# Design review of a minibinder against holo-[acyl-carrier-protein] synthase

The target is holo-[acyl-carrier-protein] synthase from a Thermotogota bacterium.

Target sequence: MSGQIKGLGVDIARIERFDARMAERFLTEREREEYSSFTCEKRRKEYLAGHWAAKEAFVKALGTGFGKISPKDIEVVYDQKGVPFVIFRGESLAGKSLVSISHDGDYVVAVVVLTDDVMKM

Starting binder: DDDDNIVRIAISGDNGSEKEAEINIPALTPEDVDELKEIVIAIMREIYPEIGGDDEAILQRILDDIADIFKRIAEEVARAN

Predicted structure:
């Protein structure tokens, strides 16, 4: 990660509160395809909760919240090692940001760290 | 100017609580990353002030995950210097 840290966002979500209708509201097309590939309901809810929390943490780190930025502007993607990163409006933020998503019981925590390279976009 | 060194912190819990903080870090060192971590932990405990039973274990796991993330951040800061 290059650049100076400028924003840090954290969001905690309950996995139980997520269902399939929410997937259509905030997941991108690519995320929905990945979501649909899971057969286990618990795994589907974890995916939804994790991606929601990451998108919330992202806009908190930016300092904007949702509004001009919609949840579908933010795509959470995993590299070959399974490490998440964000594609924001078609631009990969790998190397300019840090994303972490953790599941523990019925909770998900997401942390997003943004550098000044992202804030300048 | 001091605004170029300000780090914005924003945290929301599943209970609808939200807290924000800003810290002026003129030159981000590994020690400053630890201070950033402690601020995040303090905010988390403000959001979840009553902890017991399974909820305490879950919060501790969340705090451990946050600590691991800050360890990675400190490593990145050390590499950049």
């Amino acid at each position: 990660m290059s650049g100076q840290i400028k924003g840090l966002g954290v969001d905690i979500a309950r996995i139980e509160r997520f269902d399939a209708r929410m997937a259509e509201r905030f997941l991108t097309e690519r995320e929905r395809e990945e979501y649909s590939s899971f057969t286990c309901e618990k795994r589907r809810k974890e995916y939804l909760a994790g991606h929601w929390a990451a998108k919330e943490a992202f806009v908190k780190a930016l300092g904007t919240g949702f509004g001009k930025i919609s949840p579908k502007d933010i795509e959470v993607v995993y590299d070959q090692k399974g490490v998440p990163f964000v594609i924001f409006r078609g631009e990969s933020l790998a190397g300019k940001s840090l994303v972490s998503i953790s599941h523990d019981g019925d909770y998900v925590v997401a942390v997003v760290v943004l550098t000044d390279d992202v804030m300048k976009m | 100017d001091d605004d170029d060194n300000i780090v914005r912190i924003a945290i929301s819990g599943d209970n609808g609580s939200e807290k924000e903080a800003e810290i002026n870090i003129p030159a981000l060192t590994p020690e400053d990353v630890d201070e950033l971590k402690e601020i995040v932990i303090a905010i988390m405990r403000e959001i979840y002030p009553e902890i017991g039973g399974d909820d305490e274990a879950i919060l501790q796991r969340i705090l451990d995950d946050i600590a691991d993330i800050f360890k990675r951040i400190a490593e990145e800061v050390a590499r950049a210097n």

All structures and binding outcomes here are computer predictions, not measurements.

Candidate 1. The binder's S to L at position 12 replaced a first-strand serine that paired backbones with target V10 and I12, hydrogen-bonded to D11 and touched K60. The swap greatly weakened predicted binding. Leucine only grazed target I12, suggesting that a bulkier, nonpolar side chain disrupted the strand pairing.

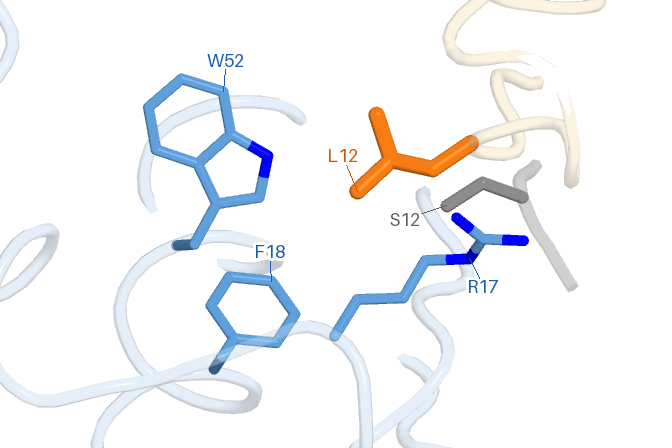
S to L at position 12 near target R17, F18 and W52, with the old binder laid onto the new pose (old side chain gray, new orange, target residues blue). The close-ups each come from a single predicted structure, whose polar contacts are dashed; only those that persist from model to model count as bonds in the text.

Candidate 2. R to H at position 61, in the binder's second helix, replaced a salt-bridge partner of target D104. The change was predicted to be affinity-neutral. Histidine still touched D104 without the bridge, and binder D14 lost its bridge to target R14, so neither charge pair seemed essential.

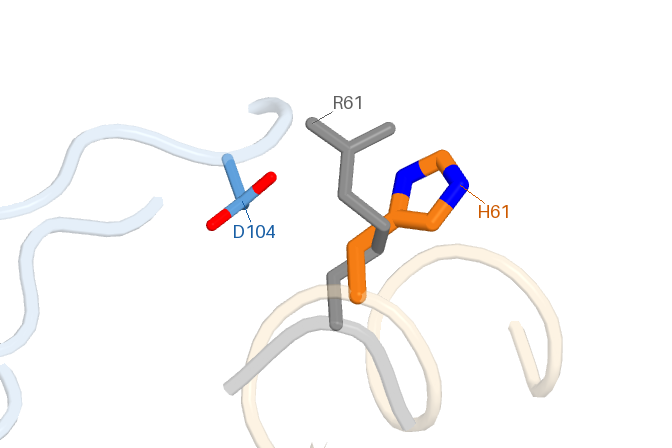
R to H at position 61, with target D104.

Candidate 3. D to W at position 14 altered a binder loop residue that paired backbones with target I12, touched A13 and formed a salt bridge with R14. For modelled binding, this was inconsequential. Tryptophan kept the pairing, lay against target I12, A13 and R14, and gained a backbone hydrogen bond to R17, perhaps offsetting the lost charge.

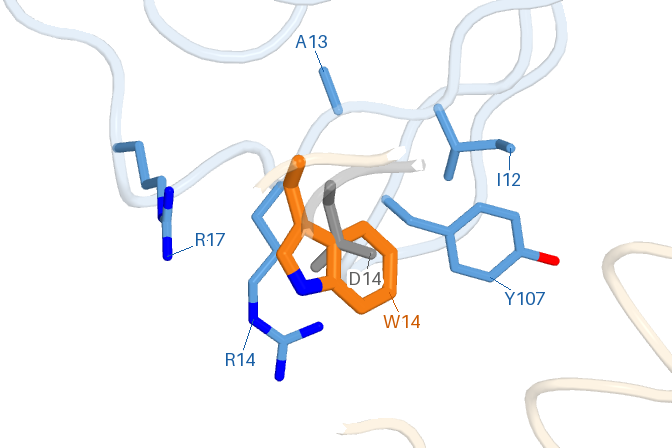
D to W at position 14, with target I12, A13, R14, R17 and Y107.

Candidate 4. Y to L at position 48, in the binder's first helix, removed a ring that only brushed target I12. Predicted binding underperformed the template, the best design so far and still the starting one. Leucine brushed I12 too, leaving the loss unexplained by contacts.

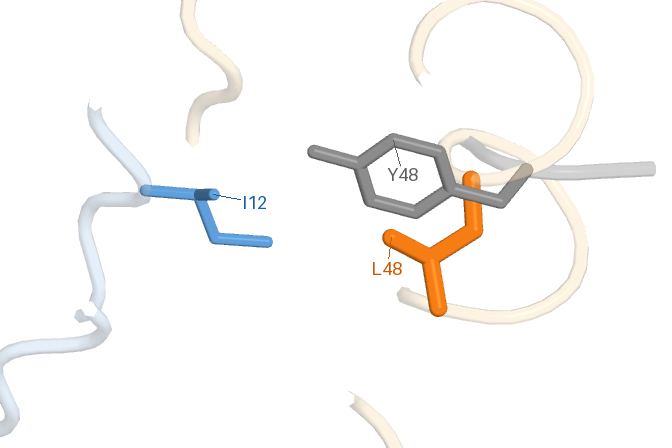
Y to L at position 48, with target I12.

Candidate 5. I to V at position 11 shortened a binder strand residue resting against target V10. Computed binding came out stronger, and this became the template. Valine kept that contact and binder V40 also reached V10, although binder D14 lost its salt bridge to target R14. The smaller side chain may have let the first helix settle closer.

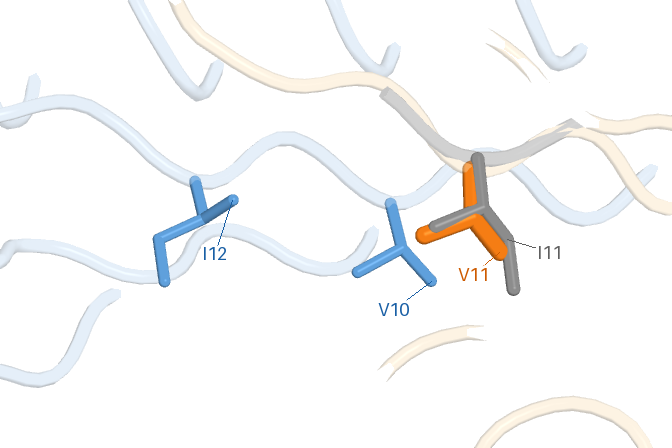
I to V at position 11, with target V10 and I12.

Candidate 6. V to D at position 11 came with L to E at position 28, changing binder strand and loop residues that touched target V10 and I5, respectively. The pair sharply weakened predicted binding, and no reliable complex emerged. Charges facing hydrophobic partners were the likely cause, but neither swap was isolated.

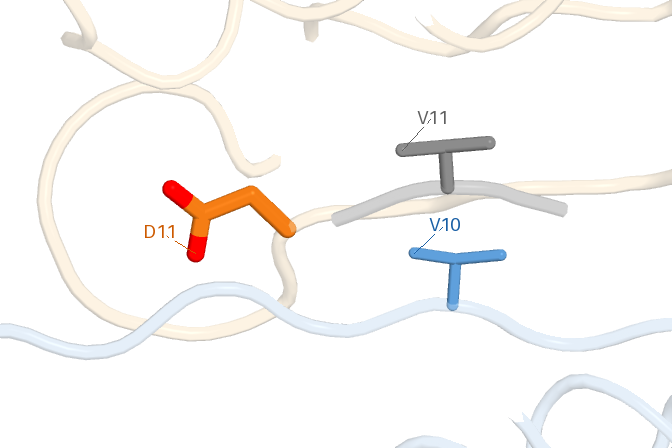
V to D at position 11 near target V10, with the variant laid onto the earlier pose.

Candidate 7. I to D at position 9 and S to R at position 12 both altered the binder's first strand. I9 had contacted target L8, while S12 bonded to target V10, D11 and I12. The combination was predicted to be strongly affinity-reducing, and its placement on the target was uncertain. A buried charge at 9, crowding at 12, or both could have broken the pairing.

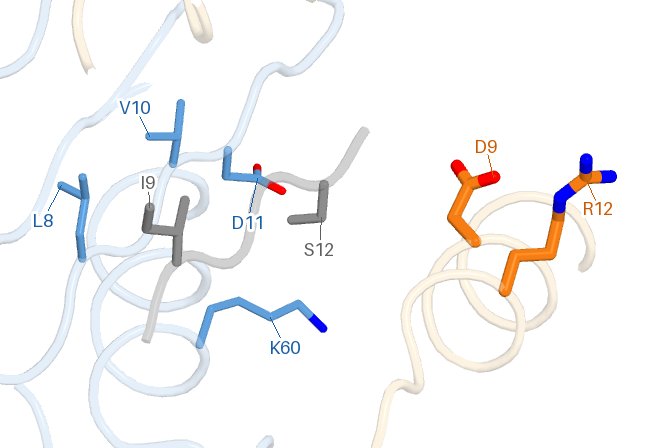
I to D at position 9 and S to R at position 12 near target L8, V10, D11 and K60, with the variant laid onto the earlier pose.

Candidate 8. I to R at position 62, in the binder's second helix, replaced a residue lying against target Y107 and V109. This was harmful to modelled binding. Arginine touched and hydrogen-bonded to Y107 but left V109, and binder R61 lost its bridge to target D104. The new bond apparently could not replace the hydrophobic fit.

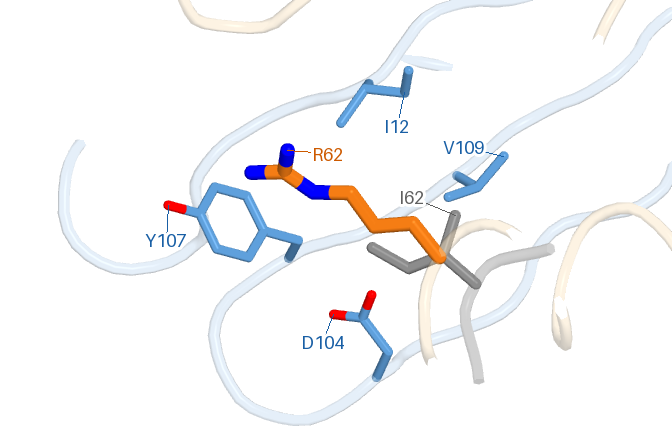
I to R at position 62, with target I12, D104, Y107 and V109.

Candidate 9. I to F at position 69 enlarged a residue on the binder's second helix that touched target S100 and V111. Predicted binding outperformed the template, and the swap was carried forward. Phenylalanine kept those partners and added L98, V99 and V113, probably covering this largely hydrophobic sheet face more fully.

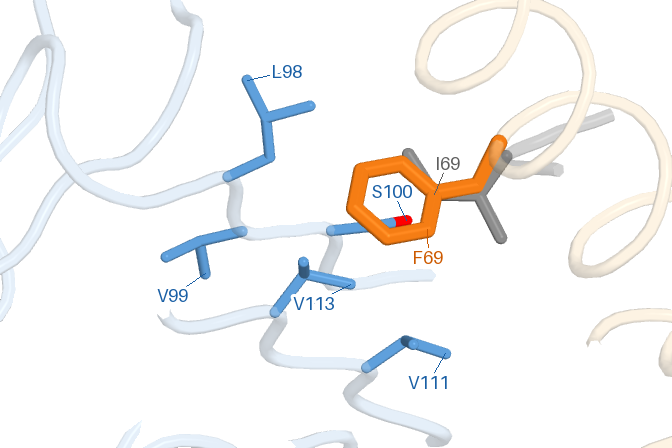
I to F at position 69, with target L98, V99, S100, V111 and V113.

Candidate 10. D to N at position 14 removed the charge from the binder loop residue, which by then bonded to the backbones of target I12 and R14, touched A13 and formed a salt bridge with R17. Computed binding came out about equal to the template's. Asparagine kept everything except the bridge, suggesting that the charge was dispensable.

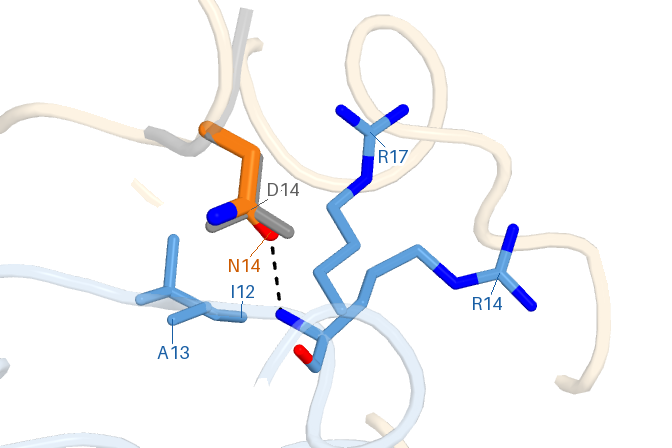
D to N at position 14, with target I12, A13, R14 and R17.

Candidate 11. D to S at position 65 shortened a residue on the binder's second helix that rested on target S102. Predicted binding was essentially unchanged. Serine scarcely reached S102, while binder E76 gained contact with target M1 and L98. The S102 contact was either minor or compensated.

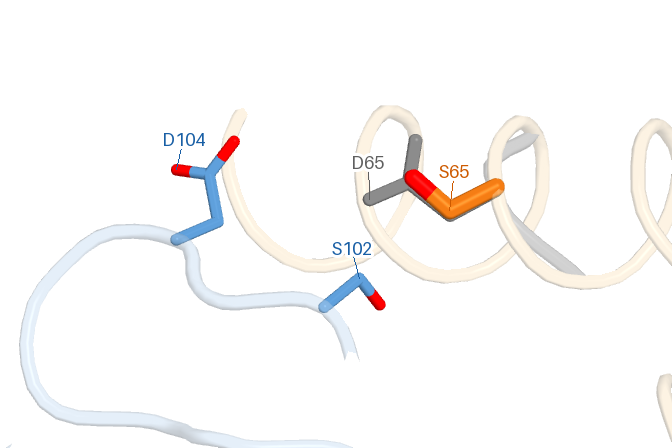
D to S at position 65, with target S102 and D104.

Candidate 12. M to V at position 44 and Y to F at position 48 changed residues on the binder's first helix, then touching target I12 and Y107, respectively. Together they were affinity-neutral in the prediction. Both contacts survived. Given the loss with leucine in candidate 4, the ring at 48 may have mattered more than its hydroxyl.

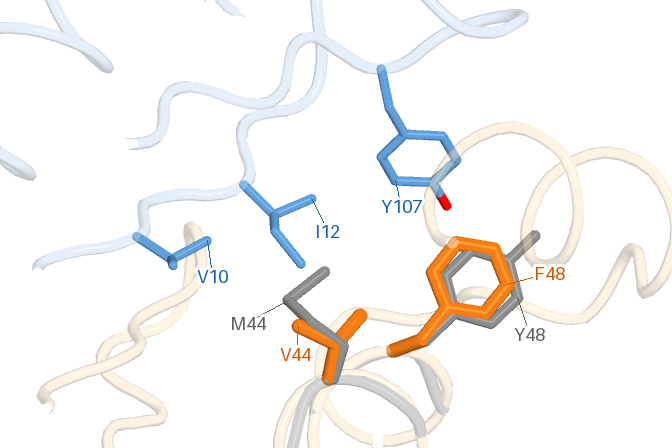
M to V at position 44 and Y to F at position 48, with target V10, I12 and Y107.

Candidate 13. G to M at position 13 added a side chain where the binder's first strand skimmed target D11 and I12. For predicted binding, the swap was harmful. Methionine made no firmer contact. The contacts offered no explanation, though glycine's flexibility may have suited the strand's end.

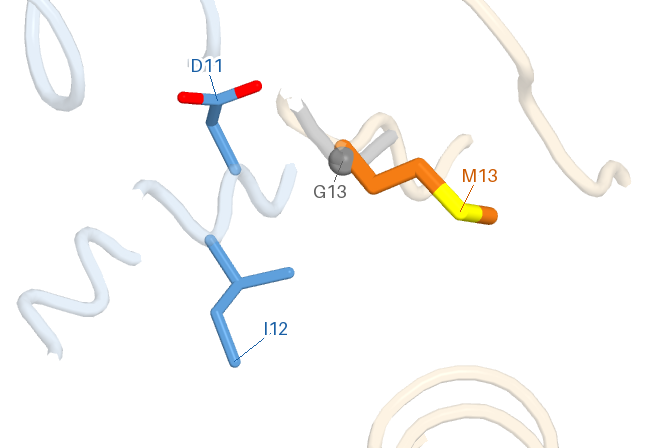
G to M at position 13, with target D11 and I12.

Candidate 14. I to A at position 25 changed a binder loop residue with no consistent target contact, and I to L at position 73 changed a second-helix residue touching target L98 and V113. Modelled binding surpassed the template's, and both swaps were kept. A25 still lacked a steady partner, while L73 held its contacts and added target I5. Binder R72 gained target L98, and R61 lost its bridge to target D104. Leucine's fit was a plausible cause, but neither swap was tried alone.

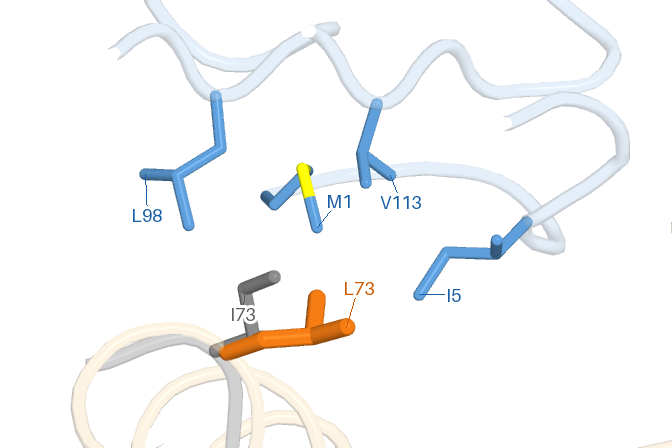
I to L at position 73, with target M1, I5, L98 and V113.

Candidate 15. I to M at position 51, in the binder's first helix, replaced a residue that touched target I12 and Y107 and hydrogen-bonded through its backbone to R14. Computed binding came out weaker than the template's. Methionine kept only Y107, and gains elsewhere did not compensate. Isoleucine's branched shape probably fitted this spot better.

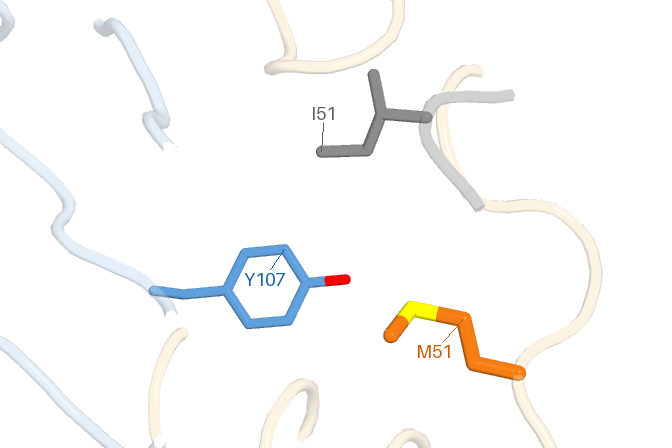
I to M at position 51 near target Y107, with the old binder laid onto the new pose.

Candidate 16. D to S at position 14 accompanied I to M at position 51. Binder D14 had engaged target I12, A13, R14 and R17, while I51 engaged I12, R14 and Y107. The pair greatly weakened predicted binding. Serine kept only the backbone pairing with I12, and methionine had no lasting contact. The loss exceeded that of candidate 15, suggesting that serine added harm, at least alongside M51.

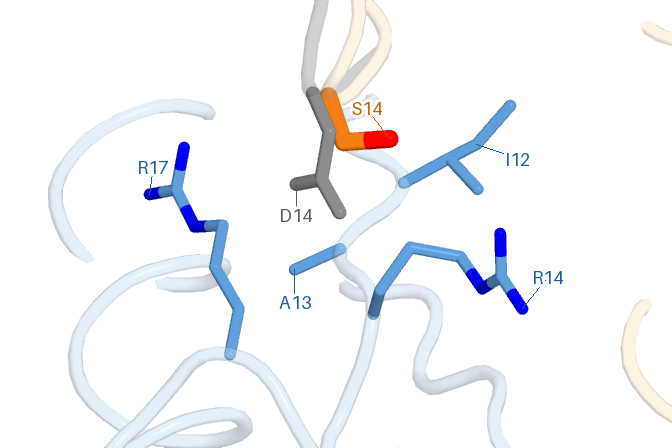
D to S at position 14, with target I12, A13, R14 and R17.

Candidate 17. N to W at position 5 and I to W at position 6 enlarged binder residues at the start of the first strand, both just grazing target K6. The combination was predicted to be affinity-reducing. W5 leaned on K6 and W6 gained a backbone hydrogen bond to it, but binder D4 lost its own. The bulky rings may have displaced the N-terminus, though their separate effects were unknown.

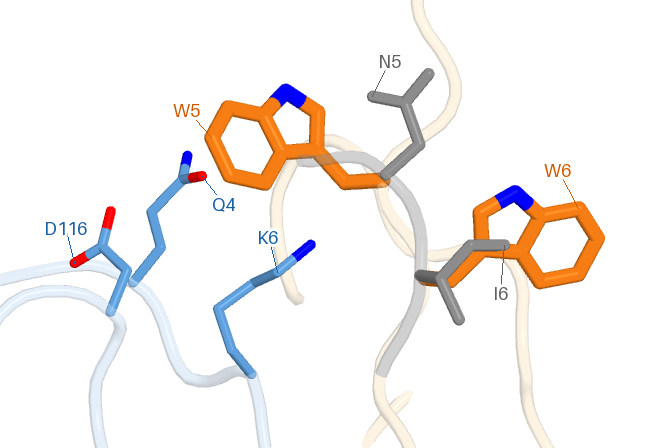
N to W at position 5 and I to W at position 6, with target Q4, K6 and D116.

The best design was candidate 14, which carried V11, A25, F69 and L73. It had a confidently modelled interface and far better predicted binding than the start.

Final binder: DDDDNIVRIAVSGDNGSEKEAEINAPALTPEDVDELKEIVIAIMREIYPEIGGDDEAILQRILDDIADFFKRLAEEVARAN

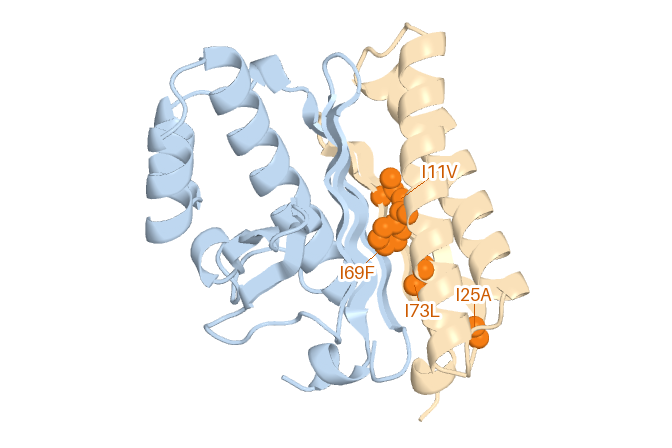
The final complex, with the target pale blue, the binder pale orange and side chains differing from the start as orange spheres.

The predictions favored a binder strand paired, through positions 8, 10, 12 and 14, with the target backbone from K6 to I12. Along it they preferred valine at 11, serine at 12 and glycine at 13. The helices supplied hydrophobic cover: an aromatic ring at 48 and isoleucine at 51 near target I12 and Y107, isoleucine at 62 against V109, and phenylalanine at 69 over L98, V111 and V113. Leucine at 73, tested only with alanine at 25, extended that cover to target I5.

Individual salt bridges appeared to matter less, since binder positions 14, 61 and 65 each tolerated losing their charge. The predictions disfavored bulk at 12 and 13, methionine at 51 (especially with serine at 14) and arginine at 62. On evidence from paired swaps only, they also argued against tryptophans at 5 and 6 and against charges at 9, 11 and 28, which faced the target's hydrophobic L8, V10 and I5.